Editing a nanobody against a Kangiella thioredoxin family protein

The starting design was a 122-residue nanobody modelled against a thioredoxin family protein from Kangiella. Every structure and outcome here was computed, not measured.

Target sequence, possibly one domain of the protein: MPNREEIILYTTFGCHLCEQVEAMIFALNEKKNLTKTHEVIAFDIIDDEKILEEYRTTIPVLKNRTTNEKLFWPFTFEELEKWFYRS

Starting nanobody: QVQLQESGGGLVQAGGSLRLSCAASGRTISTYILGWFRQAPGKEREFVAAVGSRTGSTYNADSVKGRFTISRDNAKNTVSLQMNSLKPEDTAVYYCAAFEYDGSGGLGLAYWGQGTQVTVSS

Folding the sequences together gives this model.
């Protein structure tokens, strides 16, 4: 079992900004080999009533499942990278 | 498994344009995030542009923003890169890439083409 930080991307079908964030994450993975240290899972908020109520107006949102730290749109690629790789 | 093959590279003068195309086979590309990357001699492979699978939203690297446009054609099973206002520093081997989430929604596999050379002369 990998000992990677678990990251959730809260998204839903038809979310244009969510797709931009997805592209940024794949680009970051190519730059830094993100999957070596992180497990990034896209979660459709429509699949859970409590999650939907919490995030319906704020997606795309990234959440670290262990620390509960969140990153809300808008952010730059540089801000995204710093959030994943906090020192 | 999806196989990717790039075409449309070549020699072009600075300020010129080229259109790269990437044909996919083996699987349809409709569910893949698609991208273009490039690698200049002696440098690491770098991200150029990507396009999402669901709404077709795009993201471009800062170095090509305003000059390059990625597009996908799911019916033809292709992704393209329109490159305008080319500069000598755009000289590189350009790679098409396809990315998919795994079955549990996590980052999954990347599939790469063989590359096509773009050379921009001053």
């Amino acid at each position: 079992m990998p000992n990677r930080e678990e990251i959730i991307l809260y998204t839903t079908f038809g979310c244009h900004l969510c797709e931009q964030v997805e592209a940024m994450i794949f680009a970051l993975n190519e730059k830094k080999n993100l999957t070596k240290t992180h497990e990034v899972i896209a979660f459709d908020i429509i699949d859970d009533e409590k999650i939907l109520e919490e995030y319906r107006t704020t997606i795309p949102v990234l959440k670290n499942r262990t620390t509960n730290e969140k990153l809300f749109w808008p952010f730059t690629f540089e801000e995204l990278e710093k959030w994943f790789y906090r020192s | 498994q999806v196989q990717l093959q790039e075409s449309g590279g070549g020699l072009v003068q600075a300020g010129g344009s080229l259109r790269l195309s990437c044909a996919a086979s083996g699987r349809t590309i409709s569910t893949y995030i698609l991208g273009w990357f490039r690698q200049a001699p002696g440098k690491e492979r770098e991200f150029v542009a990507a396009v999402g699978s669901r709404t077709g939203s795009t993201y471009n690297a800062d170095s090509v923003k305003g000059r390059f446009t990625i597009s996908r054609d799911n019916a033809k099973n292709t992704v393209s890169l329109q490159m305008n206002s080319l500069k000598p520093e755009d000289t590189a081997v350009y790679y098409c890439a396809a990315f998919e989430y795994d079955g549990s929604g996590g980052l999954g596999l990347a599939y790469w083409g063989q590359g096509t050379q773009v050379t921009v002369s001053s």

Residues are numbered sequentially along each chain, not by an antibody scheme, and belong to the nanobody unless marked as the target's.

The nanobody sat along a target helix. At one end, CDR2 residues R54, T55, G56 and S57 gathered around target E19, each making a backbone hydrogen bond to it. Further along, I33, F99, Y101 and L107 surrounded target F26, while Y59 rested on target M24. The framework took part too, with F47 against target A27, and F37 and W112 against target E30. CDR3 also reached a target strand, where G105 hydrogen-bonded to target A42, backbone to backbone. This design was the current lead until a mutant outranked it.

1. R54T/E100R changed an arginine that touched target F13 and formed salt bridges with target E19 and E22, along with a glutamate that grazed target F26. Given these edits, the nanobody was predicted to bind about as before, so the current lead stayed. T54 kept the backbone bond to target E19 and added another hydrogen bond to it, while R100 found no steady partner. The salt bridges appeared dispensable, although the pairing could have hidden opposing effects.

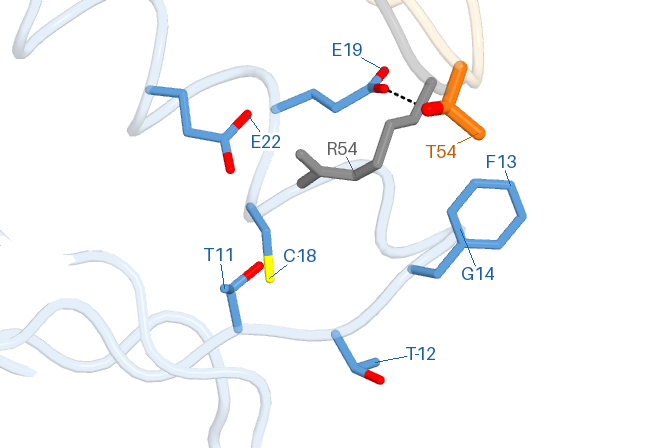
R54T near target F13, E19 and E22, with the old side chain gray, the new one orange and target residues blue. In every panel, a dashed line is a polar contact in that particular model; the text follows the consensus of the predictions, so the two can differ.

2. G52R put arginine in place of a CDR2 glycine that only brushed target E19. Predicted binding dropped sharply. The mutant could not be placed reliably on the target. Despite the favorable opposite charge nearby, there was probably no room for so long a side chain.

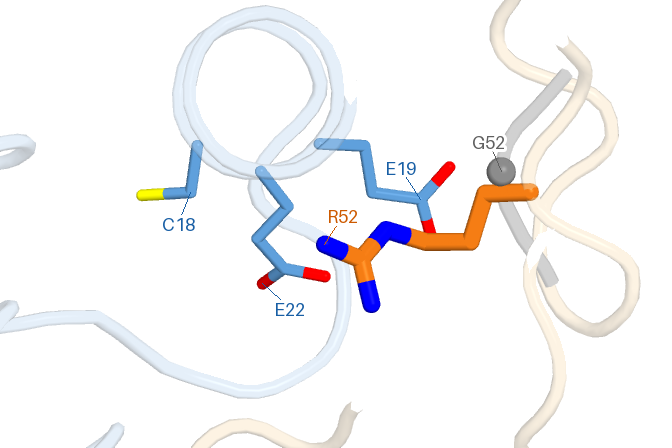
G52R overlaid on the current lead's pose, with target C18, E19 and E22.

3. R54I exchanged the arginine bridging to target E19 and E22 for a branched hydrocarbon. With this swap, the nanobody ended up about level with the current lead in predicted binding, and the edit was not kept. I54 retained the contact with target F13 and the backbone bond to target E19, suggesting that these mattered more than charge.

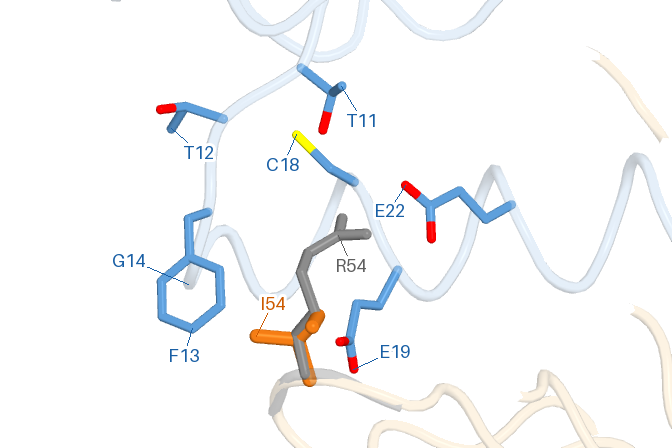
R54I with target F13, G14, E19 and E22.

4. T55S/Y101R altered a threonine hydrogen-bonded to target H16 and E19, and a tyrosine lying against target E22, F26 and A42. The pair was worth a look because it severely impaired modelled binding. No dependable pose emerged. Replacing an aromatic ring beside target F26 with a charged chain was the more drastic change, but the loss of threonine's methyl group could also have contributed.

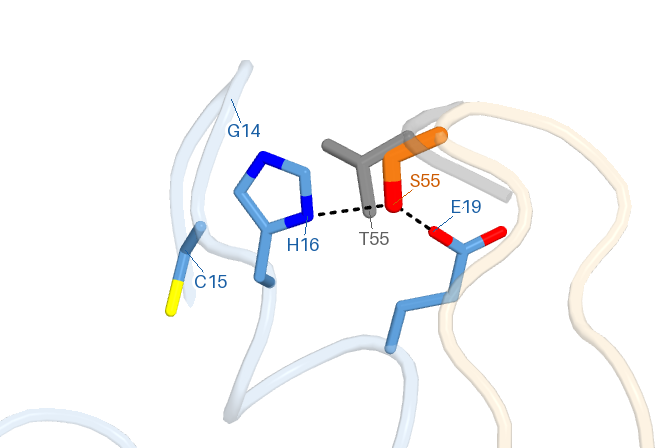
T55S with target G14, C15, H16 and E19.

5. S57A/F99L changed a serine hydrogen-bonded to target H16 and a phenylalanine touching target F26 and E30. The edits seemed to help predicted binding, and the mutant became the current lead. A57 nestled against target H16, E19 and Q20, while L99 stayed on target F26. Elsewhere, F37 reached target F26 and A50 met target A23, though G105 lost its bond to the target strand. Smaller side chains may have let the helix settle differently, but neither edit was tested alone.

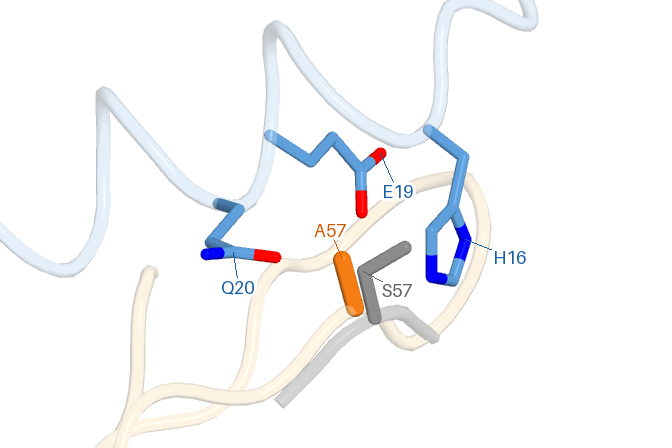
S57A with target H16, E19 and Q20.

6. L34Q/A50Y replaced a CDR1 leucine that scarcely reached target F26 and the alanine now resting on target A23. With both edits, the nanobody was expected to bind far worse. Its position on the target became uncertain. Tyrosine may have overfilled the close fit between two alanines, or glutamine may have disturbed the nanobody's own core.

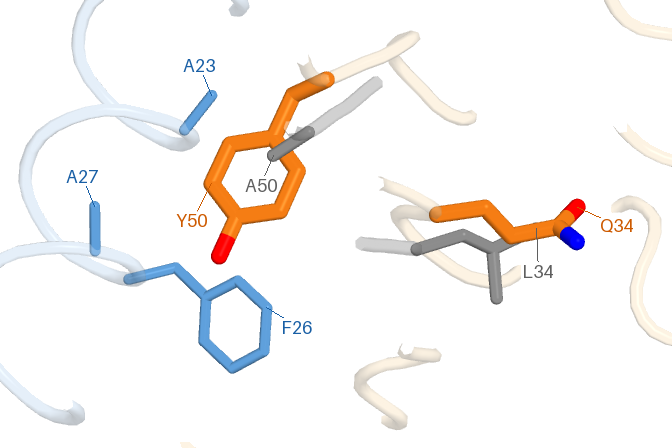
A50Y and L34Q with target A23, F26 and A27.

7. Y59F removed the hydroxyl from a ring lying on target A23, M24 and F77. Computed binding stayed roughly level, and the current lead kept its tyrosine. F59 held the same partners and also touched target A27. On this nonpolar patch, the ring apparently did the useful work.

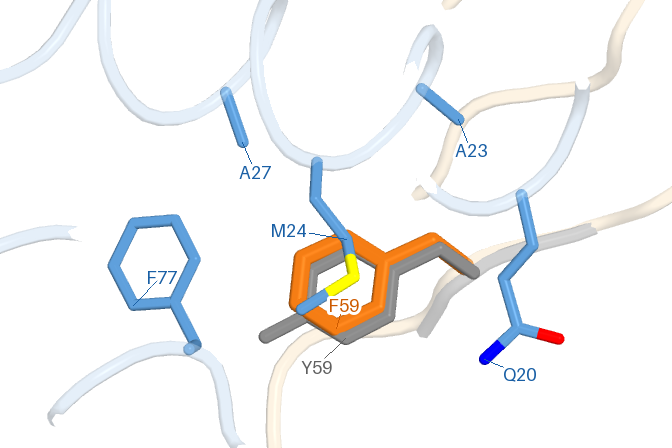
Y59F with target A23, M24, A27 and F77.

8. T55R/Y59N changed the threonine beside target G14, H16 and E19, together with the ring on target A23, M24 and F77. The swap left a much weaker predicted binder, with no trustworthy pose to inspect. A small polar asparagine would be expected to cover the nonpolar patch poorly, though arginine might also have disrupted the loop around target E19.

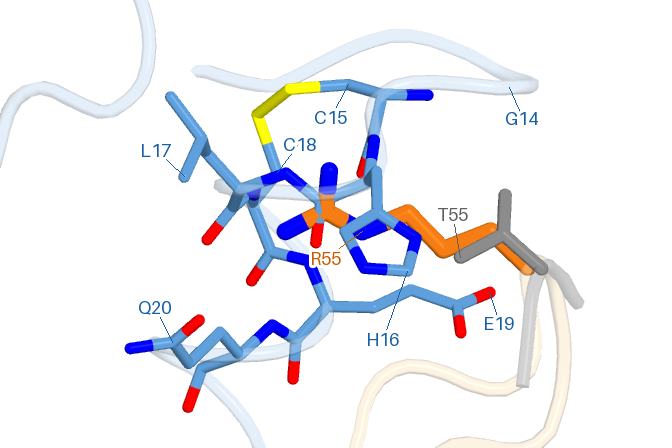
T55R overlaid on the current lead's pose, with target G14, H16, E19 and Q20.

9. G106V added a side chain to a CDR3 glycine that skimmed target V40. This edit was notable for improving predicted binding, and it joined the current lead. V106 leaned on target E39. Its neighbors G105 and L107 gained backbone bonds to target A42 and V40, respectively, while G103 lost one to target A42. Valine favors extended backbones, so it may have helped align the loop with the target strand.

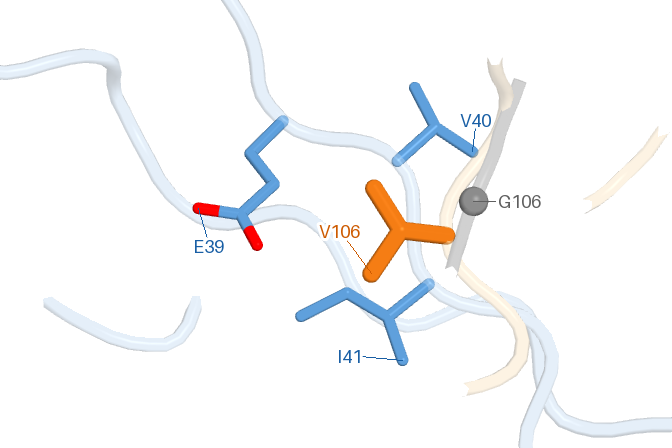
G106V with target E39, V40 and I41.

10. A50P/A57K replaced two alanines, the first touching target A23 and the second target H16, E19 and Q20. The pair seemed to hurt predicted binding badly, and the complex had no reliable arrangement. Proline could have distorted the nanobody's backbone, or lysine could have crowded the start of the target helix. Their effects could not be separated.

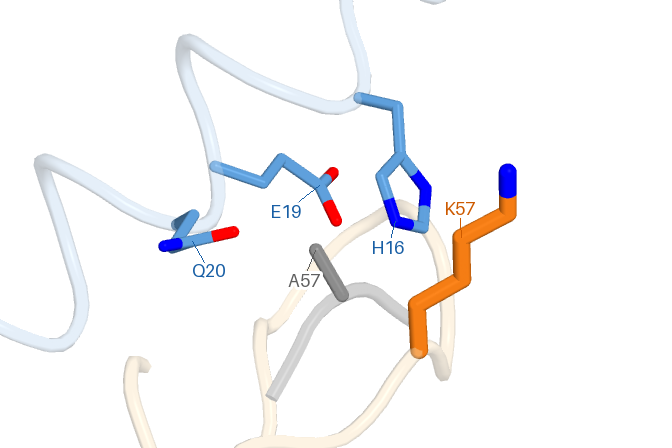
A57K overlaid on the current lead's pose, with target H16, E19 and Q20.

11. A110V enlarged a CDR3 alanine that was only marginally in contact with target E30. Given this edit, the nanobody was predicted to bind better, and it became the current lead. V110 pressed against both target F26 and E30. Its two extra methyl groups probably filled spare room at the edge of the nonpolar cluster around the target's aromatic ring.

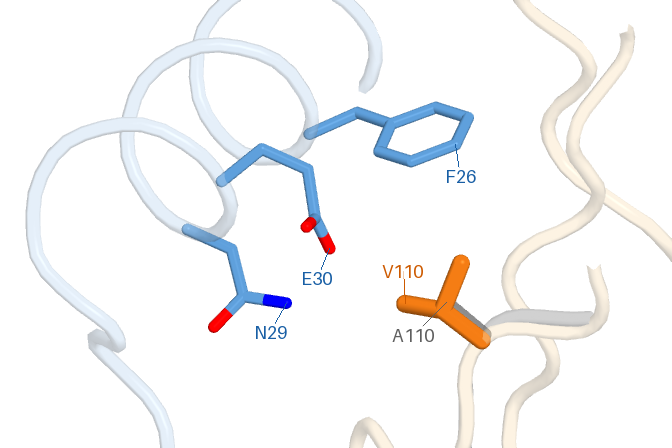
A110V with target F26, N29 and E30.

12. S53N/Y59Q changed a serine that grazed target E19 and the tyrosine covering target A23, M24 and F77. Modelled binding fell steeply. N53 still hardly reached target E19, Q59 retained only target M24, and the CDR3 contacts along the target strand shifted. Since phenylalanine had been tolerated at position 59, losing the ring was a plausible cause, although N53 could have shared the blame.

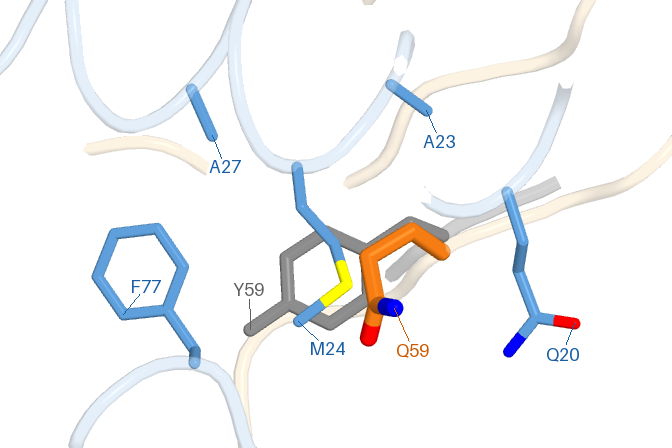
Y59Q with target A23, M24, A27 and F77.

13. G35W placed tryptophan at a CDR1 glycine that lightly touched target F26. With it swapped in, the nanobody ended up a far weaker predicted binder. No convincing pose was found. The neighboring I33 and F37 already met target F26, so the large ring probably had nowhere to fit.

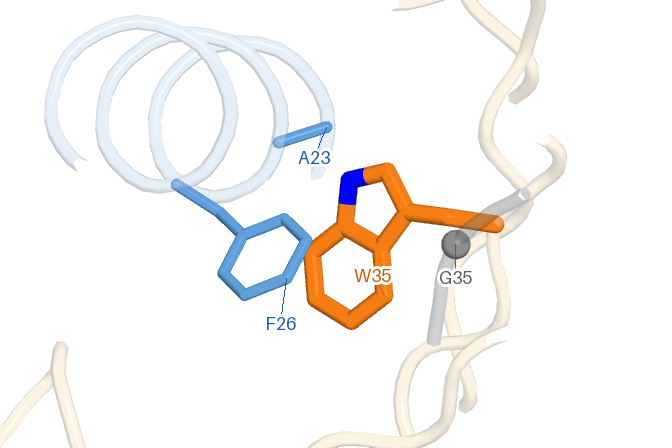
G35W with target A23 and F26.

14. G105N replaced the glycine whose backbone bonded to that of target A42. The edit merited attention because it improved computed binding, and it was carried forward. N105 lost that bond and only brushed target V40 and I41. Over in CDR2, R54 regained salt bridges to target E19 and E22, and A57 regained its backbone bond to target E19, while some packing was lost. The local contacts did not explain the gain.

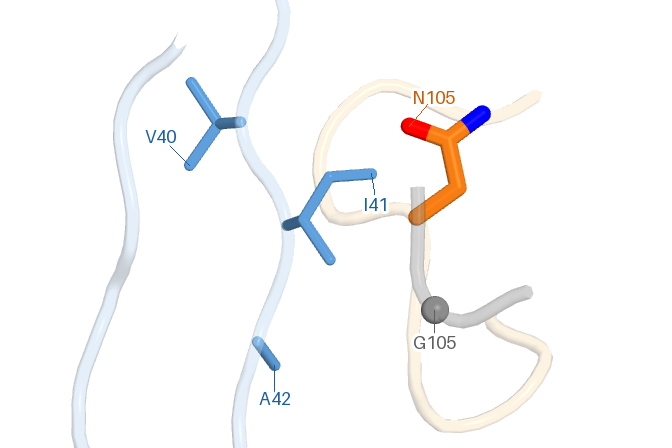
G105N with target V40, I41 and A42.

15. S53T added a methyl group to the serine on the fringe of target E19. It seemed to matter little for predicted binding and was not adopted. T53 made a backbone hydrogen bond to target E19. That glutamate already had several partners in the loop, so another may have added little.

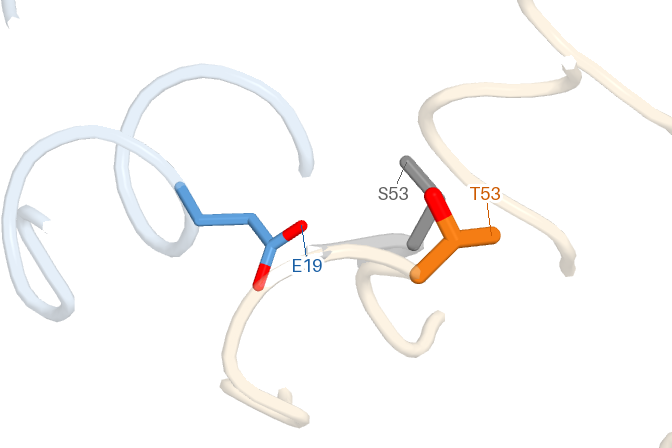
S53T with target E19.

16. T55A/A57W changed the threonine hydrogen-bonded to target H16 and E19, and the alanine against target H16, E19 and Q20. So edited, the nanobody was expected to bind much worse. W57 kept alanine's packing partners and reached target A23, but A55 merely grazed target H16, and G56 lost its bond to target E19. The added bulk apparently could not replace the original hydrogen-bond network, and may itself have disturbed it.

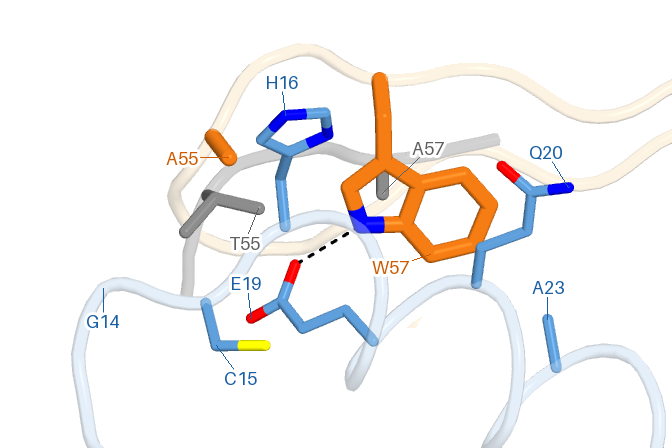
A57W and T55A with target G14, H16, E19, Q20 and A23.

17. R54E reversed the charge of the residue forming salt bridges with target E19 and E22. Predicted binding held about steady, leaving the current lead unchanged. E54 sat close to the like charge of target E19, yet kept its backbone bond to it, touched target F13 and hydrogen-bonded to the backbone of target G14. As with threonine and isoleucine, the backbone interaction seemed to count for more than the side chain.

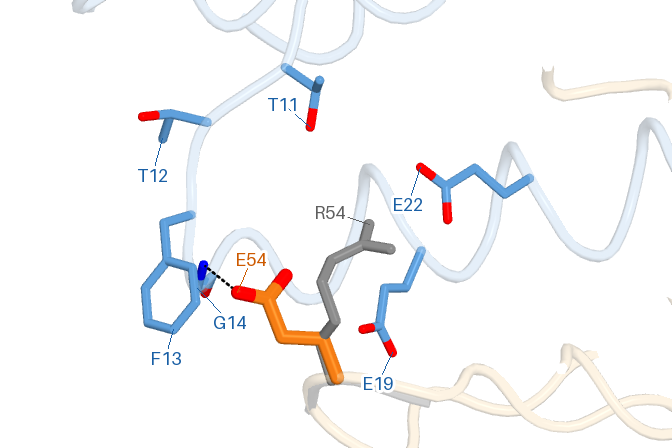
R54E with target F13, G14, E19 and E22.

18. T55Y put an aromatic ring in place of the threonine contacting target G14, H16 and E19. The exchange gave a nanobody predicted to bind much like the current lead, which was retained. Y55 spread over target G14, C15, H16 and E19, kept the backbone bond to target E19 and hydrogen-bonded to the backbone of target G14. These contacts may have offset the loss of threonine's side-chain bonds.

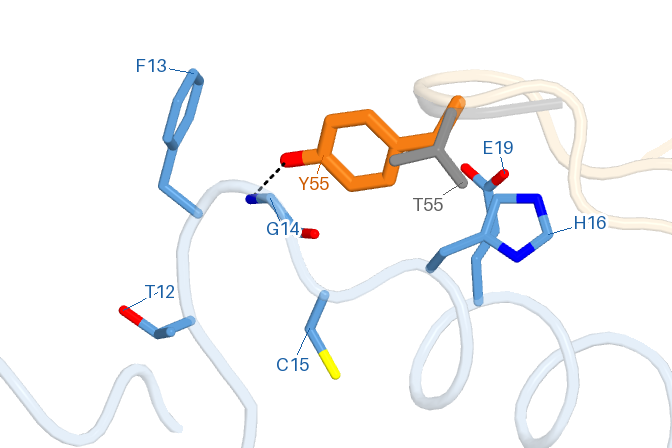
T55Y with target G14, C15, H16 and E19.

19. S53P/L99N changed the serine that brushed target E19 and the leucine resting on target F26. The pair was of interest because it improved predicted binding, and the mutant became the current lead. P53 lay against target E19, N99 still touched target F26, and both I33 and V106 gained contact with target E22. Proline may have steadied CDR2, but neither edit was isolated, and the contacts offered no clear reason to prefer asparagine.

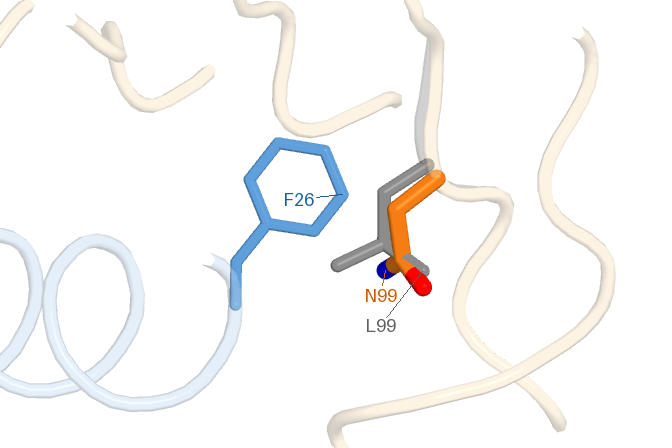
L99N with target F26.

The best design overall carried S53P/S57A/L99N/G105N/G106V/A110V, with position 99 having passed from phenylalanine through leucine to asparagine. It was predicted to bind far better than the starting nanobody, and its interface was modelled with confidence.

Final nanobody: QVQLQESGGGLVQAGGSLRLSCAASGRTISTYILGWFRQAPGKEREFVAAVGPRTGATYNADSVKGRFTISRDNAKNTVSLQMNSLKPEDTAVYYCAANEYDGSNVLGLVYWGQGTQVTVSS

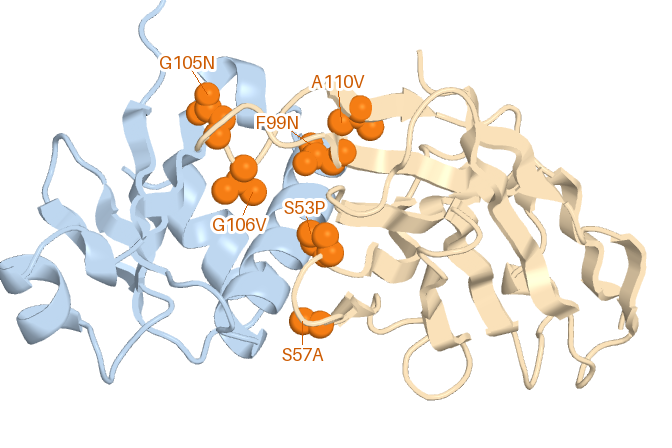
The whole final complex, with the target pale blue, the nanobody pale orange and side chains that differ from the start as orange spheres.

The predictions favored a binder that held three parts of this target. The first was target E19, cradled by backbone hydrogen bonds from positions 54 to 57. Position 54 accepted positive, negative, polar and nonpolar side chains, so matching the target's charge there brought no evident benefit. Position 55 worked with threonine or tyrosine, both able to pack and hydrogen-bond. Proline at 53 and alanine at 57 each belonged to a favorable pair.

The second was the nonpolar helix face of target A23, M24, F26 and A27. It was covered by I33, F37, F47, A50 and L107, and suited an aromatic ring at 59 and valine at 110. Position 99 touched target F26 without needing to be aromatic. The third was the strand from target E39 to A42, which paired with the CDR3 backbone and favored asparagine at 105 and valine at 106 over glycine.

The predictions most clearly disfavored bulky replacements for G35 and G52. With less certainty, because the edits came in pairs, they also argued against tyrosine or proline at 50, large residues at 57, shrinking T55, and trading the rings at 59 or 101 for polar or charged chains.